Antibody Variants Against a JAB Domain-Containing Protein

The target is a JAB domain-containing protein from candidate division MSBL1: MGKKMKVFFKDKVWKKMRKVSKDEFPNEAASLLVGRKKNEVFKVEKMIEAKNSQRSRISFQIDPQFLVDTLDKFEGMDMELIGFYHSHPNLHAFVSERDEKFMKLWPSRVWVIGGTDDRGEVTEVRAFVWRDGVEGVNVESKA

The starting antibody Fv, numbered sequentially along each chain, is: VH: EVQLVESGGGLVKPGGSLKLSCTASGFTFSSNDMSWVRQTPEKRLEWVAFISFDGSEKYYPDTVKGRFTISRDNAENTLYLQMSSLKSEDTAIYYCARLRIHILEYWGLGTTLTVSS VL: DIQMTQSPSSLSASLGGRVTITCKASQDVRDYLAWYQHKPGKGPRLLIHYADGLQPGIPSRFSGSGSGRDYSFSISNLEPEDVATYYCLQVYPLLSFGAGTKLELK

Predicted complex (target, then binder):
């Protein structure tokens, strides 16, 4: 019997995720999740908002140059890119075909999706990984 | 400064086995996906193996699947390639490379494998 | 697997000139394509990431363009140091390289 993976958010990061999603509403918010992965647990330490760019052909939410710059900033800080967040404005948290294609490029990273109501408040948070298909990940946070 | 130093190449007979090593320094090895890439005598570059930063995911092209195994020791900052059932077409210079956003950003100088009778 | 067709296999050009190398993918690679320079005795060097992004530290005379299945790489104002073999690499979803283009100066 396999243990289901989990992603843990510190209270500060959890609140930032909700704020970013509301501030970007009705547009999708996108962010990088930086932290540590150990024993099938993703511990999110920081959330870095992604910049909108005409050059986001890799993913419509994330500019490749922004990714490079962010990875350079965290080099040597005992943290790594462990996942991605985006919001689904006024929609449920589900994996779209576009999301799935992006997930395949980042094995062993967690994909966190926040569904919002029609005012941009996050009402549902789900997480997924790609392992020869989309698998669910338990979301945990502490207040 | 990022450094990747491959070692373990040599002369091997067909059907033989060999393990390559790559020692990394100048960056946080355990935060980076890694790959092995080879350059054939015809100067073609061929991807050989991929391993995720934590070692949980590994991928291979069909040409080496079942014969090559990539692995890593994050405590020792070392990447490995275990090769078995070697064929003459495996003769190449083998490079390890650091992946950033799926781009082979930094490469080592290479280590040479020759598979010959 | 995605096949990359790189053209030409070799070319010769004058100092200060401009050259263009192309790669065609067997299917859409969604701009997940990079260009590398390789000189004997050294590891390959990344020049262009994601089809048209210039890698930090690389001179602006190197450029990339294209989308879908068709990609181009150009060097303007050629210098002696540009003598090398150039490769495209697609990374969607698995890695494959073009066959390479050997650049020589006249």
């Amino acid at each position: 019997m396999g243990k289901k993976m989990k992603v843990f958010f510190k209270d500060k990061v959890w609140k930032k995720m909700r704020k970013v999603s509301k501030d970007e509403f009705p547009n999708e918010a996108a962010s990088l999740l930086v932290g540590r992965k150990k024993n099938e647990v993703f511990k999110v330490e920081k959330m870095i908002e992604a910049k909108n760019s005409q050059r986001s052909r890799i993913s419509f939410q994330i500019d490749p140059q922004f990714l490079v710059d962010t990875l350079d900033k965290f080099e040597g800080m005992d943290m790594e890119l462990i996942g991605f967040y985006h919001s689904h404005p006024n929609l449920h948290a589900f994996v779209s075909e576009r999301d799935e294609k992006f997930m395949k490029l980042w094995p062993s990273r967690v994909w966190v999706i926040g569904g919002t109501d029609d005012r941009g408040e996050v009402t549902e948070v789900r997480a997924f990984v790609w392992r020869d298909g989309v698998e669910g990940v338990n979301v945990e946070s502490k207040a | 400064e990022v450094q990747l130093v491959e070692s373990g190449g040599g002369l091997v007979k067909p059907g033989g086995s060999l393990k390559l090593s790559c020692t990394a320094s100048g960056f946080t090895f355990s935060s980076n996906d890694m790959s092995w890439v080879r350059q054939t005598p015809e100067k073609r570059l061929e991807w050989v193996a991929f391993i995720s930063f934590d070692g949980s995911e590994k991928y291979y092209p069909d040409t080496v699947k079942g014969r090559f195994t990539i692995s890593r020791d994050n405590a020792e900052n070392t990447l490995y390639l275990q090769m078995s059932s070697l064929k003459s077409e495996d003769t190449a210079i083998y490079y390890c490379a650091r992946l950033r956003i799926h781009i082979l950003e930094y490469w080592g100088l290479g280590t040479t494998l020759t598979v010959s009778s | 697997d995605i096949q990359m067709t790189q053209s030409p296999s070799s070319l010769s050009a004058s100092l200060g000139g401009r050259v263009t190398i192309t790669c065609k993918a067997s299917q859409d690679v969604r701009d997940y394509l990079a260009w590398y320079q390789h000189k004997p005795g050294k590891g390959p060097r990344l020049l262009i990431h994601y089809a048209d992004g210039l890698q930090p530290g690389i001179p602006s005379r190197f450029s990339g363009s294209g989308s879908g299945r068709d990609y181009s790489f150009s060097i303007s104002n050629l210098e002696p140091e540009d003598v090398a073999t150039y490769y495209c690499l697609q990374v969607y979803p698995l890695l494959s390289f073009g066959a390479g283009t050997k650049l020589e100066l006249k």

All structures and binding outcomes here come from computed predictions of the interface, not from measurements.

Round 1 tries heavy-chain S52F, and the modelled interaction gets weaker. Ser52 in CDR-H2 hydrogen-bonds to target Ser108. A phenyl ring cannot make that bond and may crowd the loop, though the variant cannot be placed reliably. The starting design remains the template.

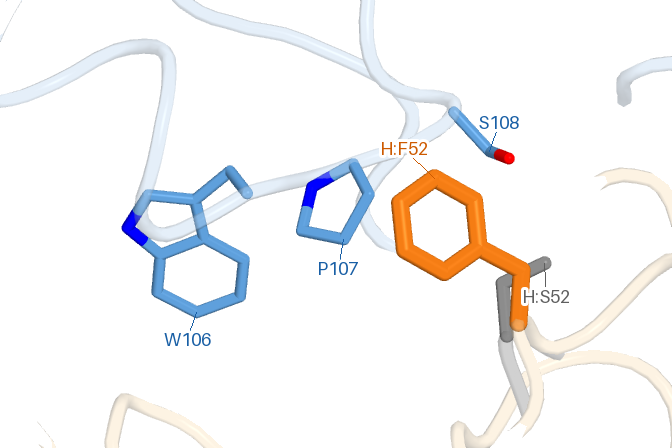
Heavy-chain S52F is overlaid on the earlier pose near target Pro107 and Ser108, with the old side chain gray, the new one orange and target residues blue. In every panel, a dashed line is a polar contact in that particular model; the text follows the consensus of the predictions, so the two can differ.

In round 2, heavy-chain D33W is predicted to be deleterious. Asp33 in CDR-H1 forms a salt bridge with target Arg109. The variant's pose is uncertain, but trading that charge pair for a bulky neutral ring is the likely cost.

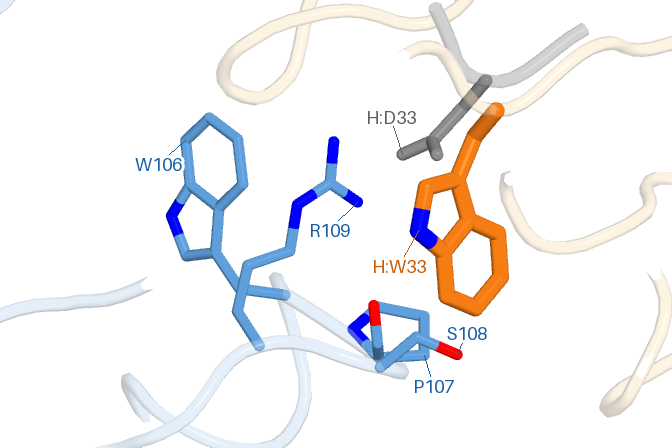
Heavy-chain D33W is overlaid on the earlier pose beside target Trp106 through Arg109.

Round 3 combines heavy-chain F53Y + light-chain Y32F, and the modelled interaction gets stronger. Heavy-chain Tyr53 still lies against target Lys37, Ser108 and Arg109, giving up Glu80 but adding a hydrogen bond to the Ser108 backbone. Light-chain Phe32 keeps target Leu105 and also reaches Ile58 and Phe102, a hydrophobic patch that plausibly suits a ring without a hydroxyl. Elsewhere, heavy-chain Tyr59 gains a hydrogen bond to target Trp130, and heavy-chain Asp54 loses its packing against target Lys37. Both replacements enter the template.

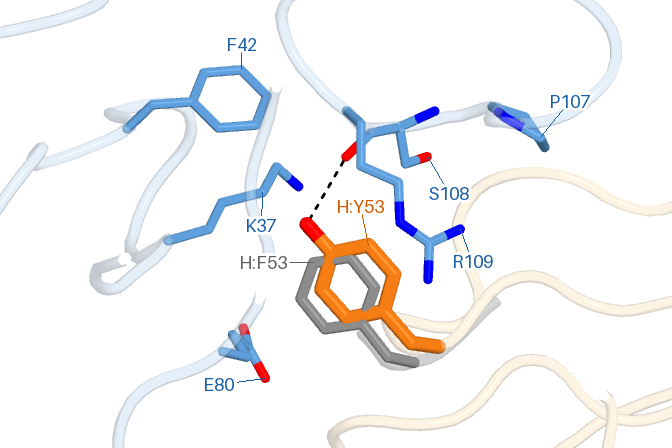
Heavy-chain F53Y is shown with target Lys37, Glu80, Ser108 and Arg109.

Heavy-chain S31K, in round 4, weakens the modelled interaction. Ser31 hydrogen-bonds to target Glu80. Lysine might seem a natural partner for glutamate, but no dependable pose emerges, and it may be too long for a spot that serine fits.

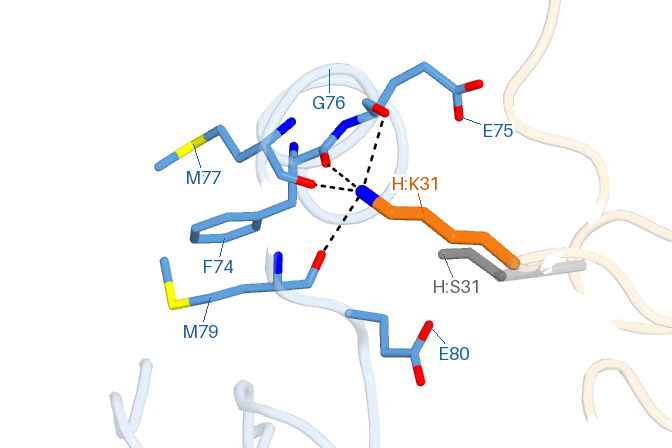
Heavy-chain S31K appears near target Glu75, Met79 and Glu80.

Round 5 makes heavy-chain Y53F alone, which is predicted to be deleterious. The new contacts are uncertain, but removing only the hydroxyl suggests that the bond to the target Ser108 backbone matters. It also credits Tyr53 with at least part of the gain in round 3.

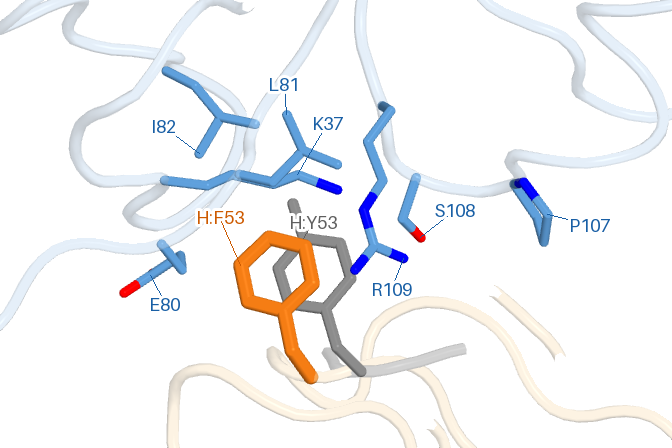
Heavy-chain Y53F is drawn with target Lys37, Glu80, Ser108 and Arg109.

With heavy-chain R100F + light-chain F32M in round 6, the modelled interaction gets much weaker. Arg100 in CDR-H3 forms a salt bridge with target Asp72, bonds to the Val68 backbone and rests against Leu71. Phenylalanine can supply neither polar contact, while methionine removes the light-chain ring from the hydrophobic patch. The variant has no trustworthy pose, and the loss cannot be divided between the replacements.

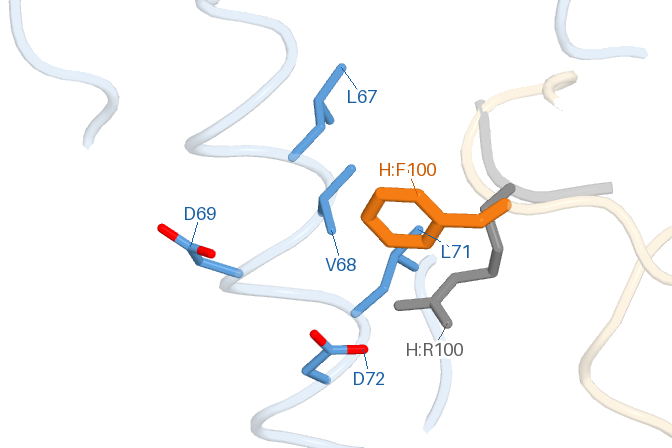
Heavy-chain R100F is overlaid on the earlier pose by target Val68, Leu71 and Asp72.

Round 7 tries light-chain L95F, and the modelled interaction gets much stronger. Neither side chain at this CDR-L3 position touches the target consistently, so direct contacts do not explain the gain. On the heavy chain, Ser52 now packs against target Pro107, Glu57 bonds to the target Asp132 backbone, and Thr28 loses its bond to the target Gly76 backbone. The larger ring may adjust how the antibody's loops sit. Phe95 joins the template.

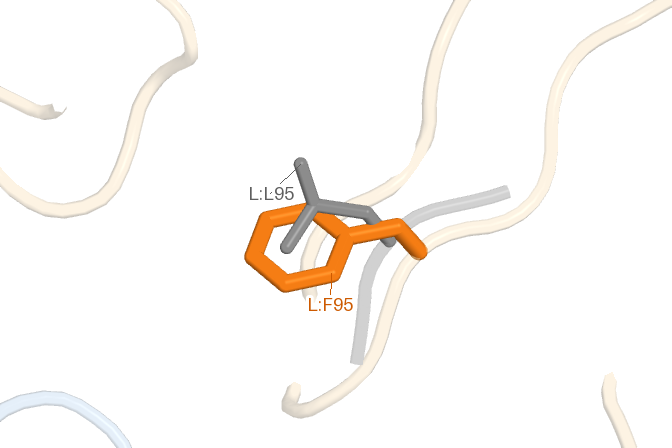
Light-chain L95F is shown with no target residue close enough to draw.

In round 8, light-chain R30K + Y50F is predicted to be neutral. Arg30 sits near the like charge of target Arg98, whereas Lys30, still positive, only grazes target Arg57. Either ring at position 50 meets target Pro64. Light-chain Asp31 gains a salt bridge to target Arg57 without a net benefit, and the template is unchanged.

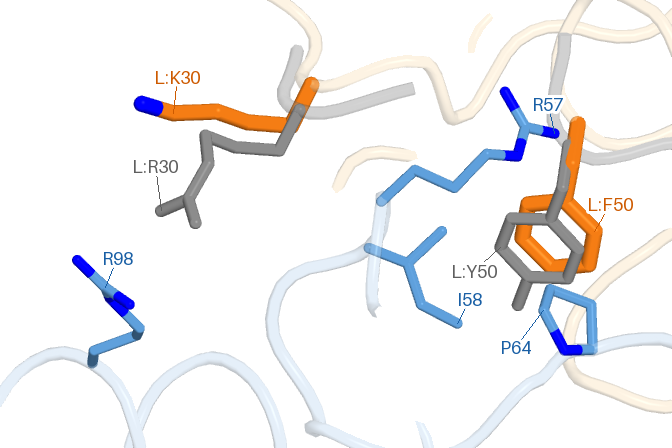
Light-chain R30K + Y50F appears with target Arg57, Ile58, Pro64 and Arg98.

Heavy-chain D54A + S56G, in round 9, makes the modelled interaction much weaker. Asp54 pairs with target Lys37, and both original residues hydrogen-bond to target Ser108. No reliable pose is found. Stripping out these polar groups probably accounts for the loss, and glycine may also loosen the loop, but neither replacement is tested alone.

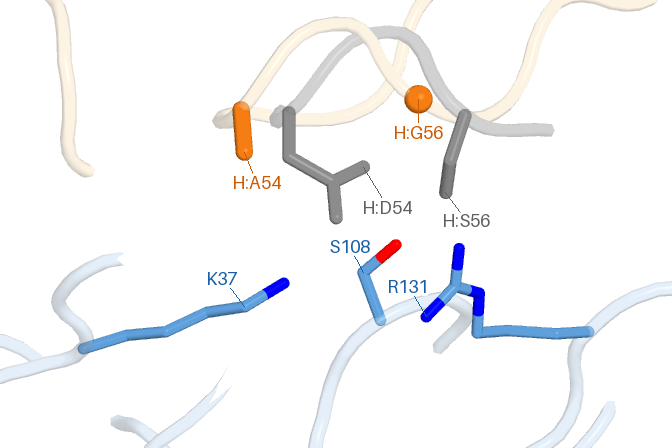
Heavy-chain D54A + S56G is shown beside target Lys37, Ser108 and Arg131.

Round 10 pairs heavy-chain Y53F + light-chain Y50V and is predicted to be deleterious. Heavy-chain Phe53 regains target Glu80 but lacks the Ser108 backbone bond, while light-chain Val50 meets target Arg57 and Ile58 instead of Pro64. Among other shifts, hydrogen bonds to target Trp130 and Asp132 disappear, and light-chain Arg30 approaches the positive target Lys101. Since Y53F is unfavorable alone, the effect of valine is unclear.

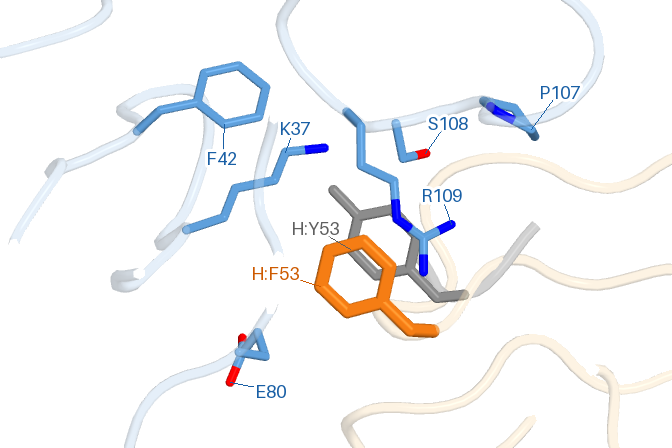
Heavy-chain Y53F is seen among target Lys37, Glu80, Ser108 and Arg109.

The replacements in round 11, light-chain Y50R + Y92N, weaken the modelled interaction. Arg50 preserves the contact with target Pro64, but Asn92 loses the packing that tyrosine makes against target Lys101. Light-chain Arg30 again nears that lysine, and heavy-chain Ser52 no longer packs against target Pro107. Lost packing and extra positive charge near a basic surface could both contribute.

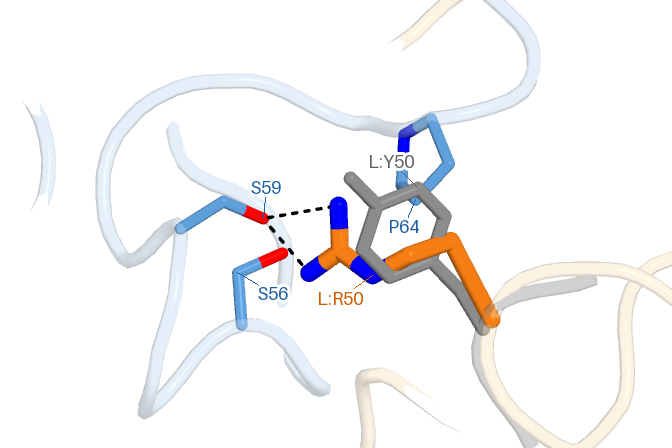
Light-chain Y50R is drawn with target Ser56, Ser59 and Pro64.

In round 12, heavy-chain Y53P is predicted to be strongly deleterious. Proline lacks both the hydroxyl and the aromatic ring that spans target Lys37, Ser108 and Arg109, and it may distort CDR-H2. That would explain a larger penalty than phenylalanine brings, although the pose is unresolved.

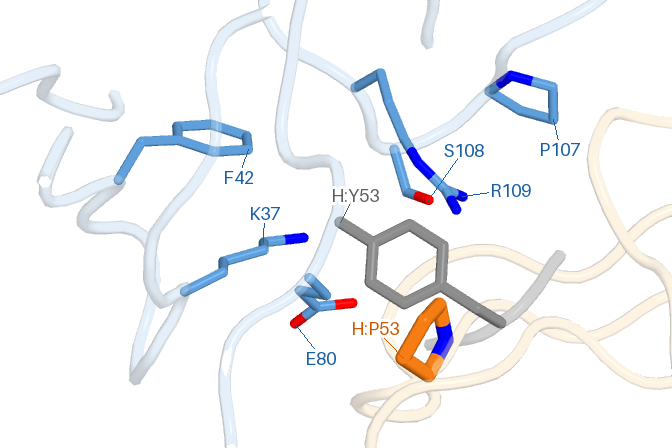
Heavy-chain Y53P appears beside target Lys37, Ser108 and Arg109.

Round 13 introduces heavy-chain H102F, and the modelled interaction gets much weaker. His102 touches target Leu105 and hydrogen-bonds to its backbone. Phe102 keeps the packing and adds target Trp106, while heavy-chain Ile101 reaches target Leu71, but the bond is gone. The extra nonpolar contact apparently cannot make up for it.

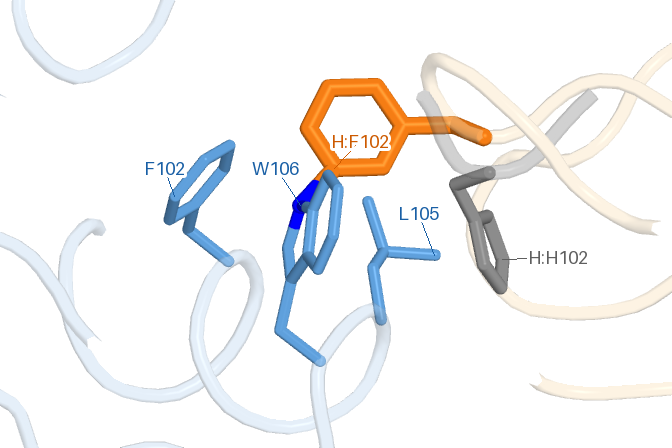
Heavy-chain H102F is shown with target Phe102, Leu105 and Trp106.

Heavy-chain Y53F + I101A, in round 14, is predicted to be deleterious. Position 53 again loses its bond to the target Ser108 backbone, and heavy-chain Ser52 swaps packing against target Pro107 for a bond to Ser108. Ile101 covers target Leu67 and Val68, whereas alanine reaches only Leu67. That thinner packing may add a cost, but it cannot be separated from Y53F.

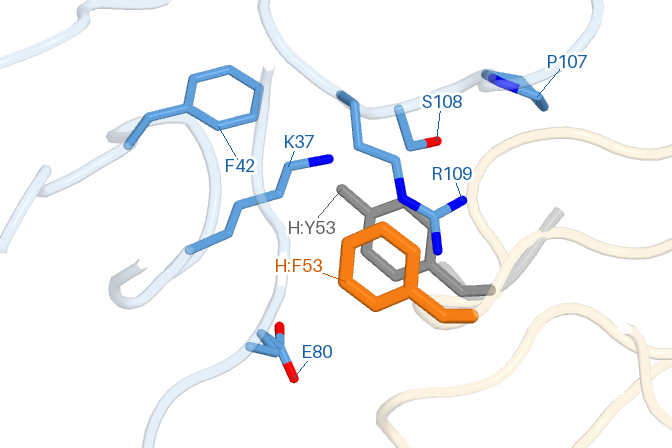
Heavy-chain Y53F is pictured near target Lys37, Pro107, Ser108 and Arg109.

Round 15 tries light-chain P93D, which is predicted to be beneficial. Pro93 lies against target Lys104, while Asp93 only brushes target Lys101. No salt bridge appears, so the contacts leave the gain largely unexplained, though a negative charge plausibly suits the neighborhood of these lysines. Asp93 is carried into the template.

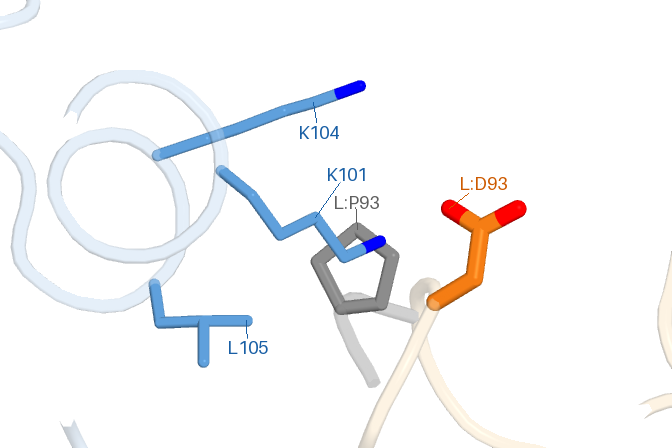
Light-chain P93D is drawn with target Lys101, Lys104 and Leu105.

With heavy-chain S30F in round 16, the modelled interaction gets weaker. Both side chains make only glancing contact with target Glu80. Heavy-chain Thr28 loses a hydrogen bond to target Glu75, while light-chain His49 gains one to target Gln65. The ring may disturb CDR-H1 without adding useful packing.

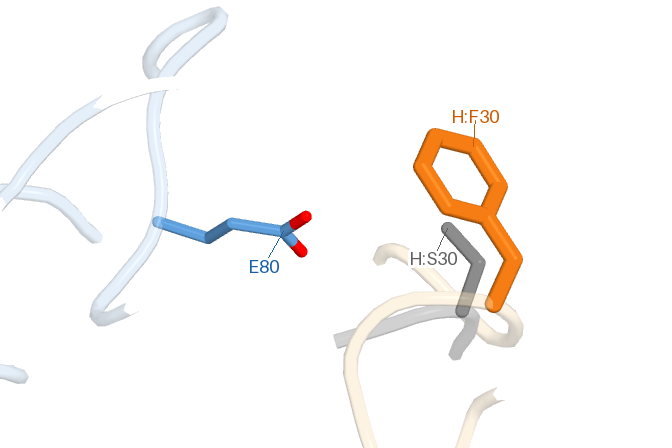
Heavy-chain S30F appears next to target Glu80.

Round 17 combines heavy-chain S56Q + light-chain F32W and is predicted to be deleterious. Heavy-chain Gln56 leans against target Arg131 in place of serine's bond to Ser108. Light-chain Trp32 keeps target Phe102 but loses Ile58 and Leu105, and heavy-chain Thr28 again loses a bond to target Glu75. Either larger side chain may fit its site poorly, and the template stays as it is.

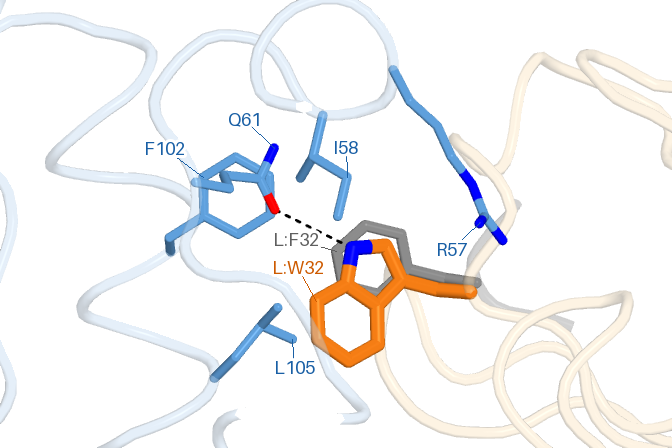
Light-chain F32W is shown with target Ile58, Phe102 and Leu105.

The best design overall carries heavy-chain F53Y and light-chain Y32F + P93D + L95F. Its interface is confidently predicted, and its modelled interaction is much stronger than that of the start. Its sequence is: VH: EVQLVESGGGLVKPGGSLKLSCTASGFTFSSNDMSWVRQTPEKRLEWVAFISYDGSEKYYPDTVKGRFTISRDNAENTLYLQMSSLKSEDTAIYYCARLRIHILEYWGLGTTLTVSS VL: DIQMTQSPSSLSASLGGRVTITCKASQDVRDFLAWYQHKPGKGPRLLIHYADGLQPGIPSRFSGSGSGRDYSFSISNLEPEDVATYYCLQVYDLFSFGAGTKLELK

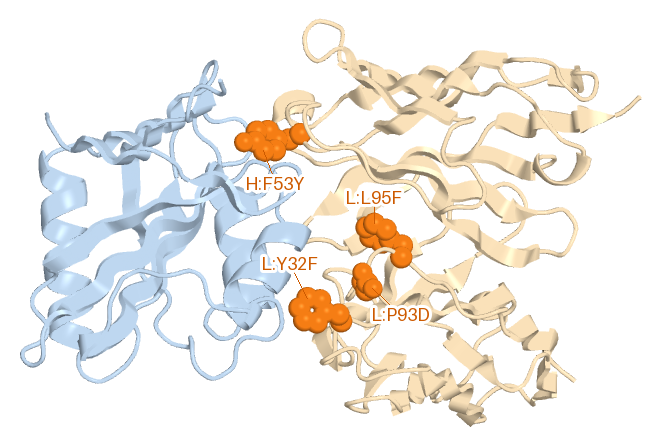
The final complex shows the target in pale blue and the antibody in pale orange, with side chains that differ from the start as orange spheres.

Against this target, the predictions favor a precise polar fit around its Pro107 to Arg109 loop. On the heavy chain, that means Tyr53 with its hydroxyl, small serines at 52 and 56, and Asp33 and Asp54 opposite target Arg109 and Lys37, with a small polar Ser31 beside target Glu80. Along the target helices, they favor heavy-chain His102 for its bond to the Leu105 backbone. Positive Arg100 and hydrophobic Ile101 in the same antibody loop also appear worth keeping, though each is changed only in a pair.

On the light chain, the preferred combination has Phe32 on the target's Ile58, Phe102 and Leu105 patch, aromatic rings at 50 and 92, acidic Asp93 near the target lysines, and Phe95 as probable indirect support. The predictions argue against putting bulk at small-residue sites, removing salt bridges, and trading hydrogen bonds to the target backbone for more hydrophobic contact.